Nanobody substitutions against a Sel1 repeat protein

The starting design is a nanobody modelled against a largely helical surface of a Sel1 repeat family protein from Alphaproteobacteria.

Target: MKFFVIAAHIFFLTAQNAFSQSFDKGFTAYMLGNYFQAIIEWRHKASLGSATAMANLGNMYEVGAGVEQDKVLAHQWYNLAASNGDVVARKNKQNLEKNMTELQISNARILAKKCMVSGYLDCD

Starting design: QVQLQESGGGLVQAGGSLRLSCAASGHTLNKYSFGWFRQAPGKEREFVGAIDWFSSYTSYADSVKDRFTISRDNAKNTVYLEMNNLKPEDTAVYYCAATNPREGKNVRTGSPTYWGQGTQVTVSS

Modelled complex:
């Protein structure tokens, strides 16, 4: 019993450290204005389930920083972030919808589901 | 474009606290993400932490996590770095930085980063 609890704590701490380090790299590149590099870092963290990285990707596609502007992909990433608990991304998704057609929204939802079901392997 | 000016640096004993301010001026400042970097003598400039433009999300370097806090006051166009439990290793010139992703459309690989002049923080043993 005690050995099981110790092993679980070690695993949990290791996972948390990995997420923290990855976020620093993305924000570092972002604050240096290297938006393409920031997207690379955040795509990696999104593949590990980071809601914050997904929200940042949504923002980058919405404004066209480091990538060509794409409202459908922005919505996809906001949707995924919201599904992983990011409340601000849900608000950003809803605001973005005001400037999207129903077909665009439908396509974005399909892409988000495909991405999630694939374990983040098929996202874009 | 944005102009940034840091203040609040100085000499402090280890274990002490200090609050840096970064006053921003310029058009549409609520669209900027802000961050703090620091550079110790003989070292490369390193990331300390940042706060993004569309949420209250913050990110910190591991070396300052749980000791430093970034906040912003959009009404005063000011970003703060609250530093607690300071260590001699925190001795550096601290720089405020700002970037706006919407300006990236003018630069293929990114957008300009605006920098303050820096403020010296010295932590004595």
């Amino acid at each position: 019993m005690k050995f099981f609890v110790i092993a679980a704590h070690i695993f949990f701490l290791t996972a948390q450290n990995a997420f923290s380090q990855s976020f620093d790299k993305g924000f570092t590149a972002y604050m240096l204005g290297n938006y393409f590099q920031a997207i690379i870092e955040w795509r990696h963290k999104a593949s590990l389930g980071s809601a914050t990285a997904m929200a940042n990707l949504g923002n980058m596609y919405e404004v066209g920083a480091g990538v060509e502007q794409d409202k459908v992909l922005a919505h996809q990433w906001y949707n995924l972030a919201a599904s992983n608990g990011d409340v601000v991304a849900r608000k950003n998704k809803q605001n973005l919808e005001k400037n999207m057609t129903e077909l665009q929204i439908s396509n974005a939802r399909i892409l988000a589901k495909k991405c999630m079901v694939s374990g983040y392997l098929d996202c874009d | 474009q944005v102009q940034l000016q840091e203040s609040g640096g100085g000499l402090v004993q280890a274990g002490g606290s200090l609050r840096l301010s970064c006053a921003a001026s310029g058009h549409t400042l609520n669209k900027y993400s802000f961050g703090w970097f620091r550079q110790a003598p003989g070292k490369e400039r390193e990331f300390v932490g940042a706060i993004d433009w569309f949420s209250s999300y913050t990110s910190y370097a591991d070396s300052v996590k749980d000791r430093f806090t970034i906040s912003r006051d959009n009404a005063k166009n000011t970003v703060y770095l609250e530093m607690n439990n300071l260590k001699p290793e925190d001795t550096a010139v601290y720089y405020c930085a700002a970037t706006n992703p919407r300006e990236g459309k003018n630069v293929r690989t990114g957008s300009p980063t605006y920098w303050g002049q820096g403020t010296q923080v010295t932590v004595s043993s």

Numbering is sequential along each chain. The binder's CDR1 meets target Tyr30, and its CDR2 spans target Phe27, Asn59 and Val88. CDR3 lies along the target from Tyr30 to Tyr35, while framework residues cover target Met31 and Leu32. All structures and binding effects here are computed, and none is measured. Each design modifies the incumbent, the best design so far.

Design 1. Problem: What do T99V, G110I and S111G do in CDR3? Solution: They are predicted to be severely damaging. Binder Thr99 and Ser111 originally hydrogen-bond to target Tyr35, which binder Gly110 grazes. Removing both hydroxyls at once may be costly, but the variant has no reliable pose to confirm this.

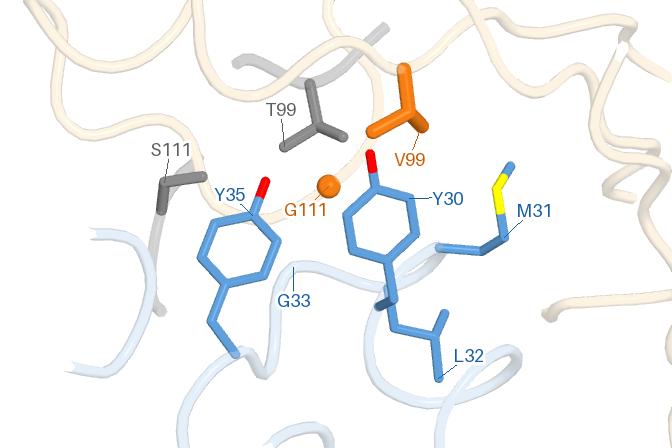
T99V and S111G near target Tyr30, Met31 and Tyr35, with old side chains gray, new ones orange and target residues blue. Only one of the repeated predictions is pictured each time, with dashes for its possible hydrogen bonds; some don't hold up in repeat predictions, and the text doesn't count them.

Design 2. Problem: How do P101L and S111T fare? Solution: Predicted affinity decreases. In the incumbent, Pro101 rests against target Tyr30 and Tyr35, and Ser111 bonds to target Gly33 and Tyr35. Losing proline's rigidity or adding threonine's branch could disturb CDR3, though the new contacts are uncertain.

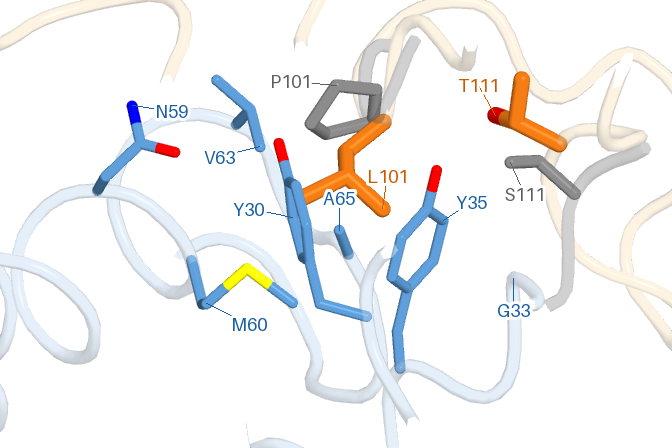
P101L and S111T overlaid on the earlier pose, near target Tyr30, Gly33 and Tyr35.

Design 3. Problem: What follows from T99V with N106K? Solution: The pair is predicted to be advantageous and enters the incumbent. Binder Val99 gives up threonine's hydrogen bond to target Tyr35 but still lies against Tyr30 and Met31, which plausibly suit a nonpolar group of similar size. Position 106 makes no lasting contact before or after, and neither substitution is tested alone.

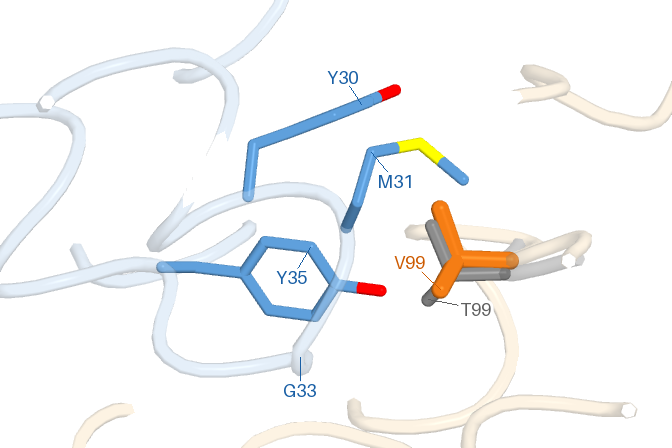
T99V beside target Tyr30, Met31 and Tyr35.

Design 4. Problem: What is the effect of N100D and K105T? Solution: They are predicted to weaken binding greatly. Binder Asn100 and Lys105 only brush target Tyr35 and Gly64, respectively, and the variant cannot be placed reliably. Such light contacts do not explain the loss.

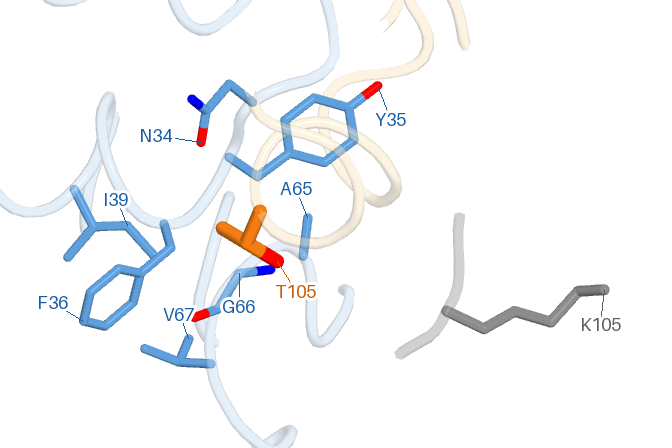
K105T overlaid on the earlier pose, near target Ala65, Gly66 and Val67.

Design 5. Problem: How do V99I and S111W compare with the incumbent? Solution: They are predicted to be deleterious. The binder shifts to another pose, where both new residues skim target Leu103, leaving behind position 99's contacts with target Tyr30 and Met31 and position 111's with Gly33 and Tyr35. The original site may lack room for the added bulk.

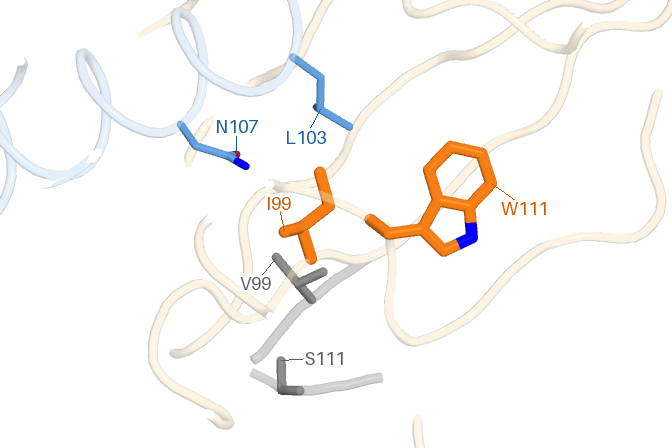
V99I and S111W near target Leu103 and Asn107, with the old binder overlaid on the new pose.

Design 6. Problem: What happens with Y57R, A98V and V99M? Solution: Predicted affinity decreases sharply, and no dependable pose emerges. In the incumbent, Tyr57 touches target Thr52 and Ala55 and hydrogen-bonds to Asp86, while binder Ala98 and Val99 sit by target Met31. Losing the aromatic ring or crowding Met31 could each contribute.

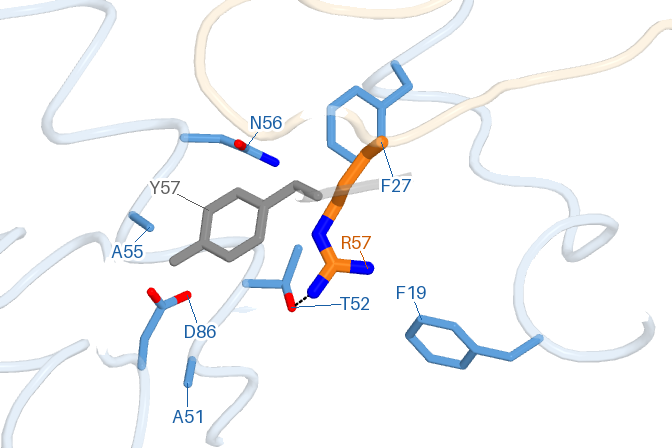
Y57R near target Thr52, Ala55 and Asp86.

Design 7. Problem: What do P101F and G110S do? Solution: They are predicted to be highly damaging. Binder Pro101 had rested on target Tyr30, with binder Gly110 close to target Gly33 and Tyr35; their replacements cannot be located with confidence. As in design 2, proline may be needed to shape the loop, although it never changes alone.

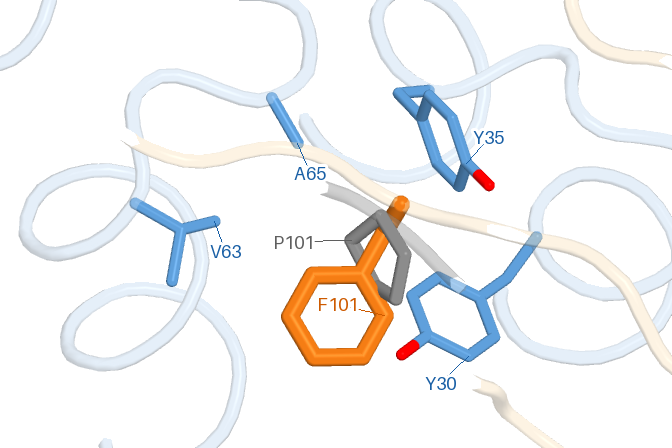
P101F overlaid on the earlier pose, near target Tyr30, Tyr35 and Val63.

Design 8. Problem: How do S33W and S111W fare? Solution: The pair is predicted to be strongly deleterious, leaving the pose unresolved. Binder Ser33 and Ser111 had hydrogen-bonded to target Tyr30 and Tyr35, respectively. Tryptophan removes each hydroxyl and probably needs more space than either site offers.

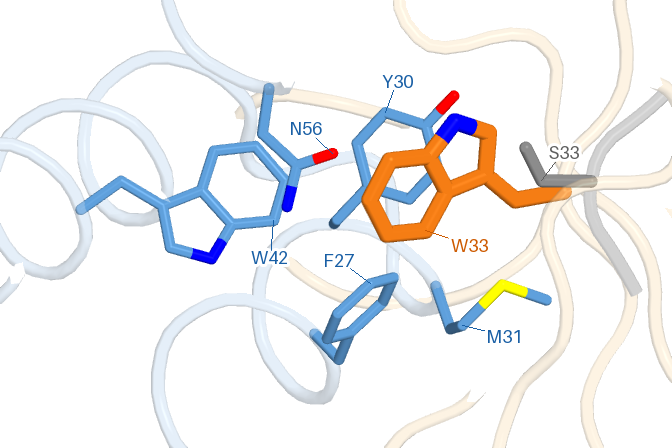
S33W overlaid on the earlier pose, near target Phe27, Tyr30 and Met31.

Design 9. Problem: What follows from F34L, W53H and S55F? Solution: The set is predicted to be neutral, so the incumbent stays. Binder position 34 still grazes target Met31, while His53 loses tryptophan's light contacts. Binder Phe55 lies against target Asn59 and Tyr78, whereas serine met Val88. Gains and losses may cancel.

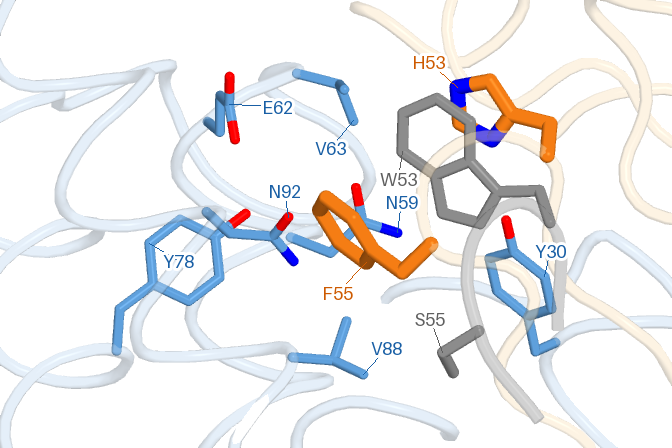
S55F and W53H near target Asn59, Tyr78 and Val88.

Design 10. Problem: What is the effect of W53S, S59V and R102Q? Solution: They are predicted to weaken binding markedly. In the incumbent, Trp53 skims target Tyr30, Asn59 and Val63, Ser59 meets target Phe27, and Arg102 meets target Val63. Without a trustworthy new pose, the cause remains unclear.

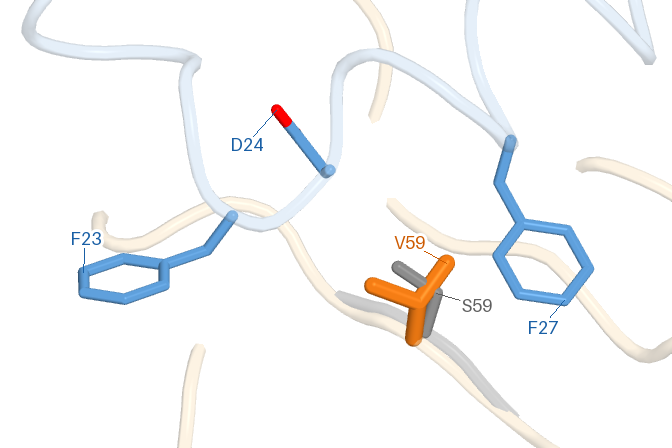
S59V overlaid on the earlier pose, near target Asp24 and Phe27.

Design 11. Problem: What happens with S59H and G110I? Solution: Predicted affinity increases, and both are carried forward. Binder His59 keeps the contact with target Phe27 and adds a hydrogen bond to Asp24. Binder Ile110 settles against target Asn34, offering surface that glycine lacks. Elsewhere, binder Arg108 gains target Phe36, and binder Ser111 loses its hydrogen bond to target Tyr35. The added packing may outweigh that loss.

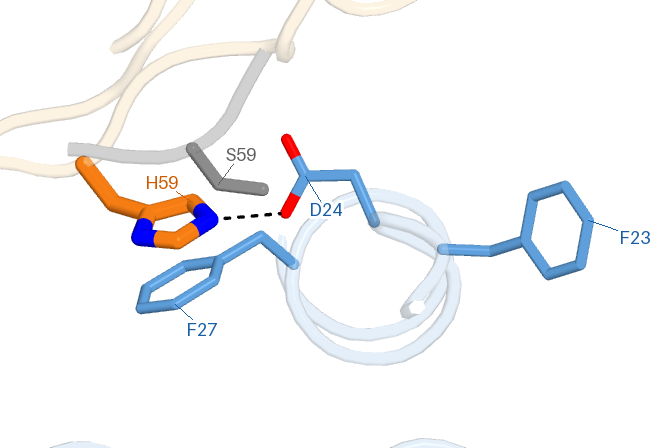
S59H beside target Asp24 and Phe27.

Design 12. Problem: How do I110T and T113E fare? Solution: They are predicted to be very damaging, with no reliable pose. Binder Ile110 had covered target Asn34, and binder Thr113 had hydrogen-bonded to the backbone of target Met31. A charged glutamate side chain cannot donate such a bond, which may be part of the cost.

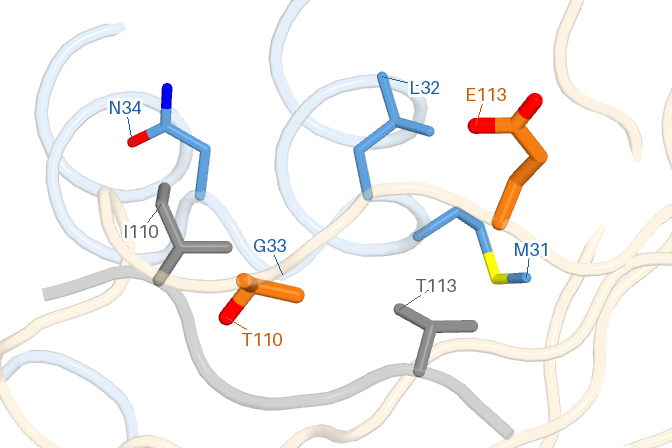
I110T and T113E near target Met31, Leu32 and Asn34.

Design 13. Problem: What do D52M and the reversion H59S do? Solution: They are predicted to strengthen binding, giving a new incumbent. Binder Asp52 had no stable contact, whereas Met52 lies against target Phe27 and Tyr30, rings likely to prefer a flexible nonpolar neighbour. Binder Ser59 retains target Phe27 but gives up the bond to Asp24. New hydrogen bonds also join binder Trp53 to target Asn59 and binder Gly104 to target Gly66.

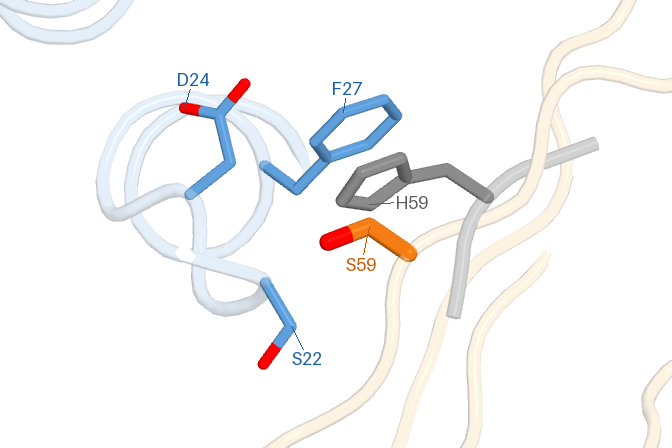
H59S beside target Asp24 and Phe27.

Design 14. Problem: What follows from S55N, R102E and S111G? Solution: The trio is predicted to be beneficial and is kept. Binder positions 55 and 102 still meet target Val88 and Val63, respectively, despite the charge reversal at 102. Binder Gly111 loses serine's packing against target Tyr35 but preserves the backbone bond to Gly33, which needs no side chain. These contacts do not account for the gain.

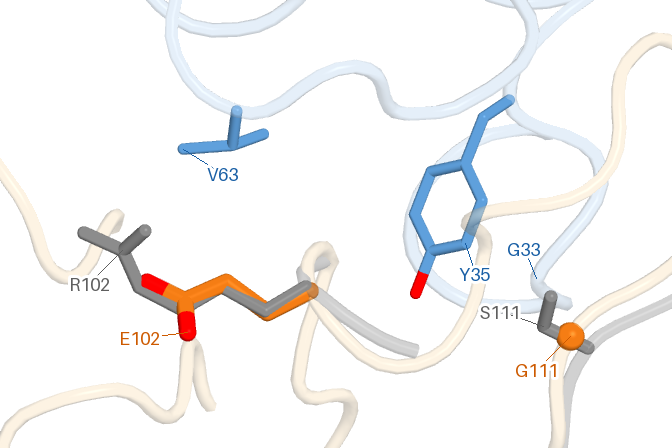
S111G and R102E near target Gly33, Tyr35 and Val63.

Design 15. Problem: What is the effect of S33L, Y57N and T113Q? Solution: Predicted affinity decreases steeply. Binder Ser33, Tyr57 and Thr113 had hydrogen-bonded to target Tyr30, Asp86 and the Met31 backbone, respectively. The replacements differ in reach and may miss those partners, but their placement is uncertain.

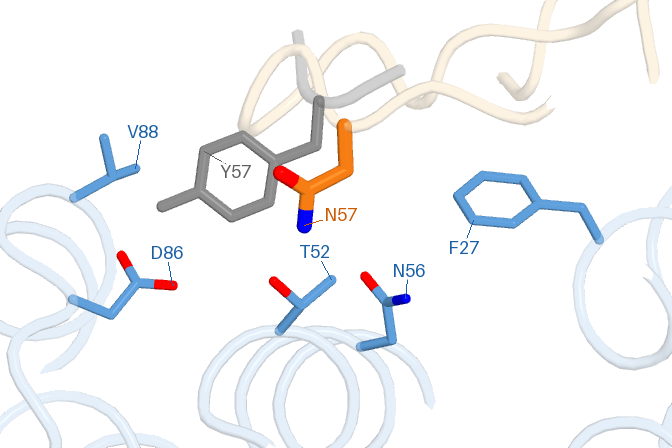
Y57N near target Phe27, Thr52 and Asp86.

Design 14 is the best overall, with a confidently modelled interface and much better predicted binding than the start. It carries D52M, S55N, T99V, R102E, N106K, G110I and S111G.

Final design: QVQLQESGGGLVQAGGSLRLSCAASGHTLNKYSFGWFRQAPGKEREFVGAIMWFNSYTSYADSVKDRFTISRDNAKNTVYLEMNNLKPEDTAVYYCAAVNPEEGKKVRTIGPTYWGQGTQVTVSS

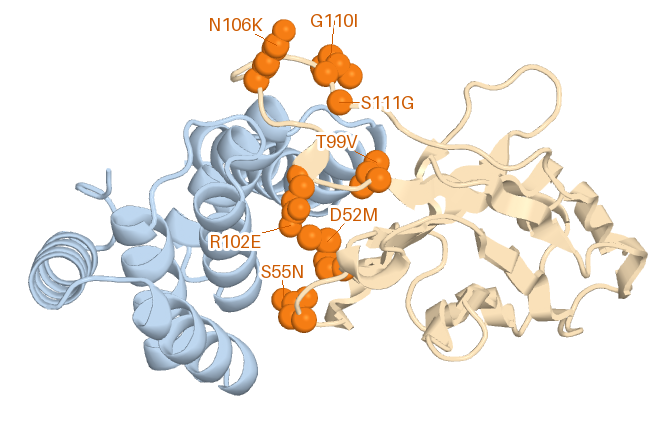
The final complex, with the target pale blue, the binder pale orange and side chains that differ from the start as orange spheres.

Against this target, the predictions favor nonpolar cover for Phe27, Tyr30, Met31 and Leu32. The binder supplies it through flexible Met52, compact Val99 and Pro101, and the framework aromatics Phe37, Phe47 and Trp115. Around that patch, they favor small hydroxyl side chains at binder positions 33 and 113, tyrosine at 57 to reach target Asp86, and isoleucine at 110 against target Asn34. Backbone bonds from binder Gly104 and Gly111 fasten CDR3 to the target's loops, while binder positions 55 and 102 accept more than one kind of side chain.

The predictions disfavor extra bulk at binder positions 33, 99, 101 and 111, and replacement of Tyr57 or Thr113. Because every design combines substitutions, these preferences are inferences and depend on context: the three substitutions predicted to be so damaging in design 1 all appear in the best design.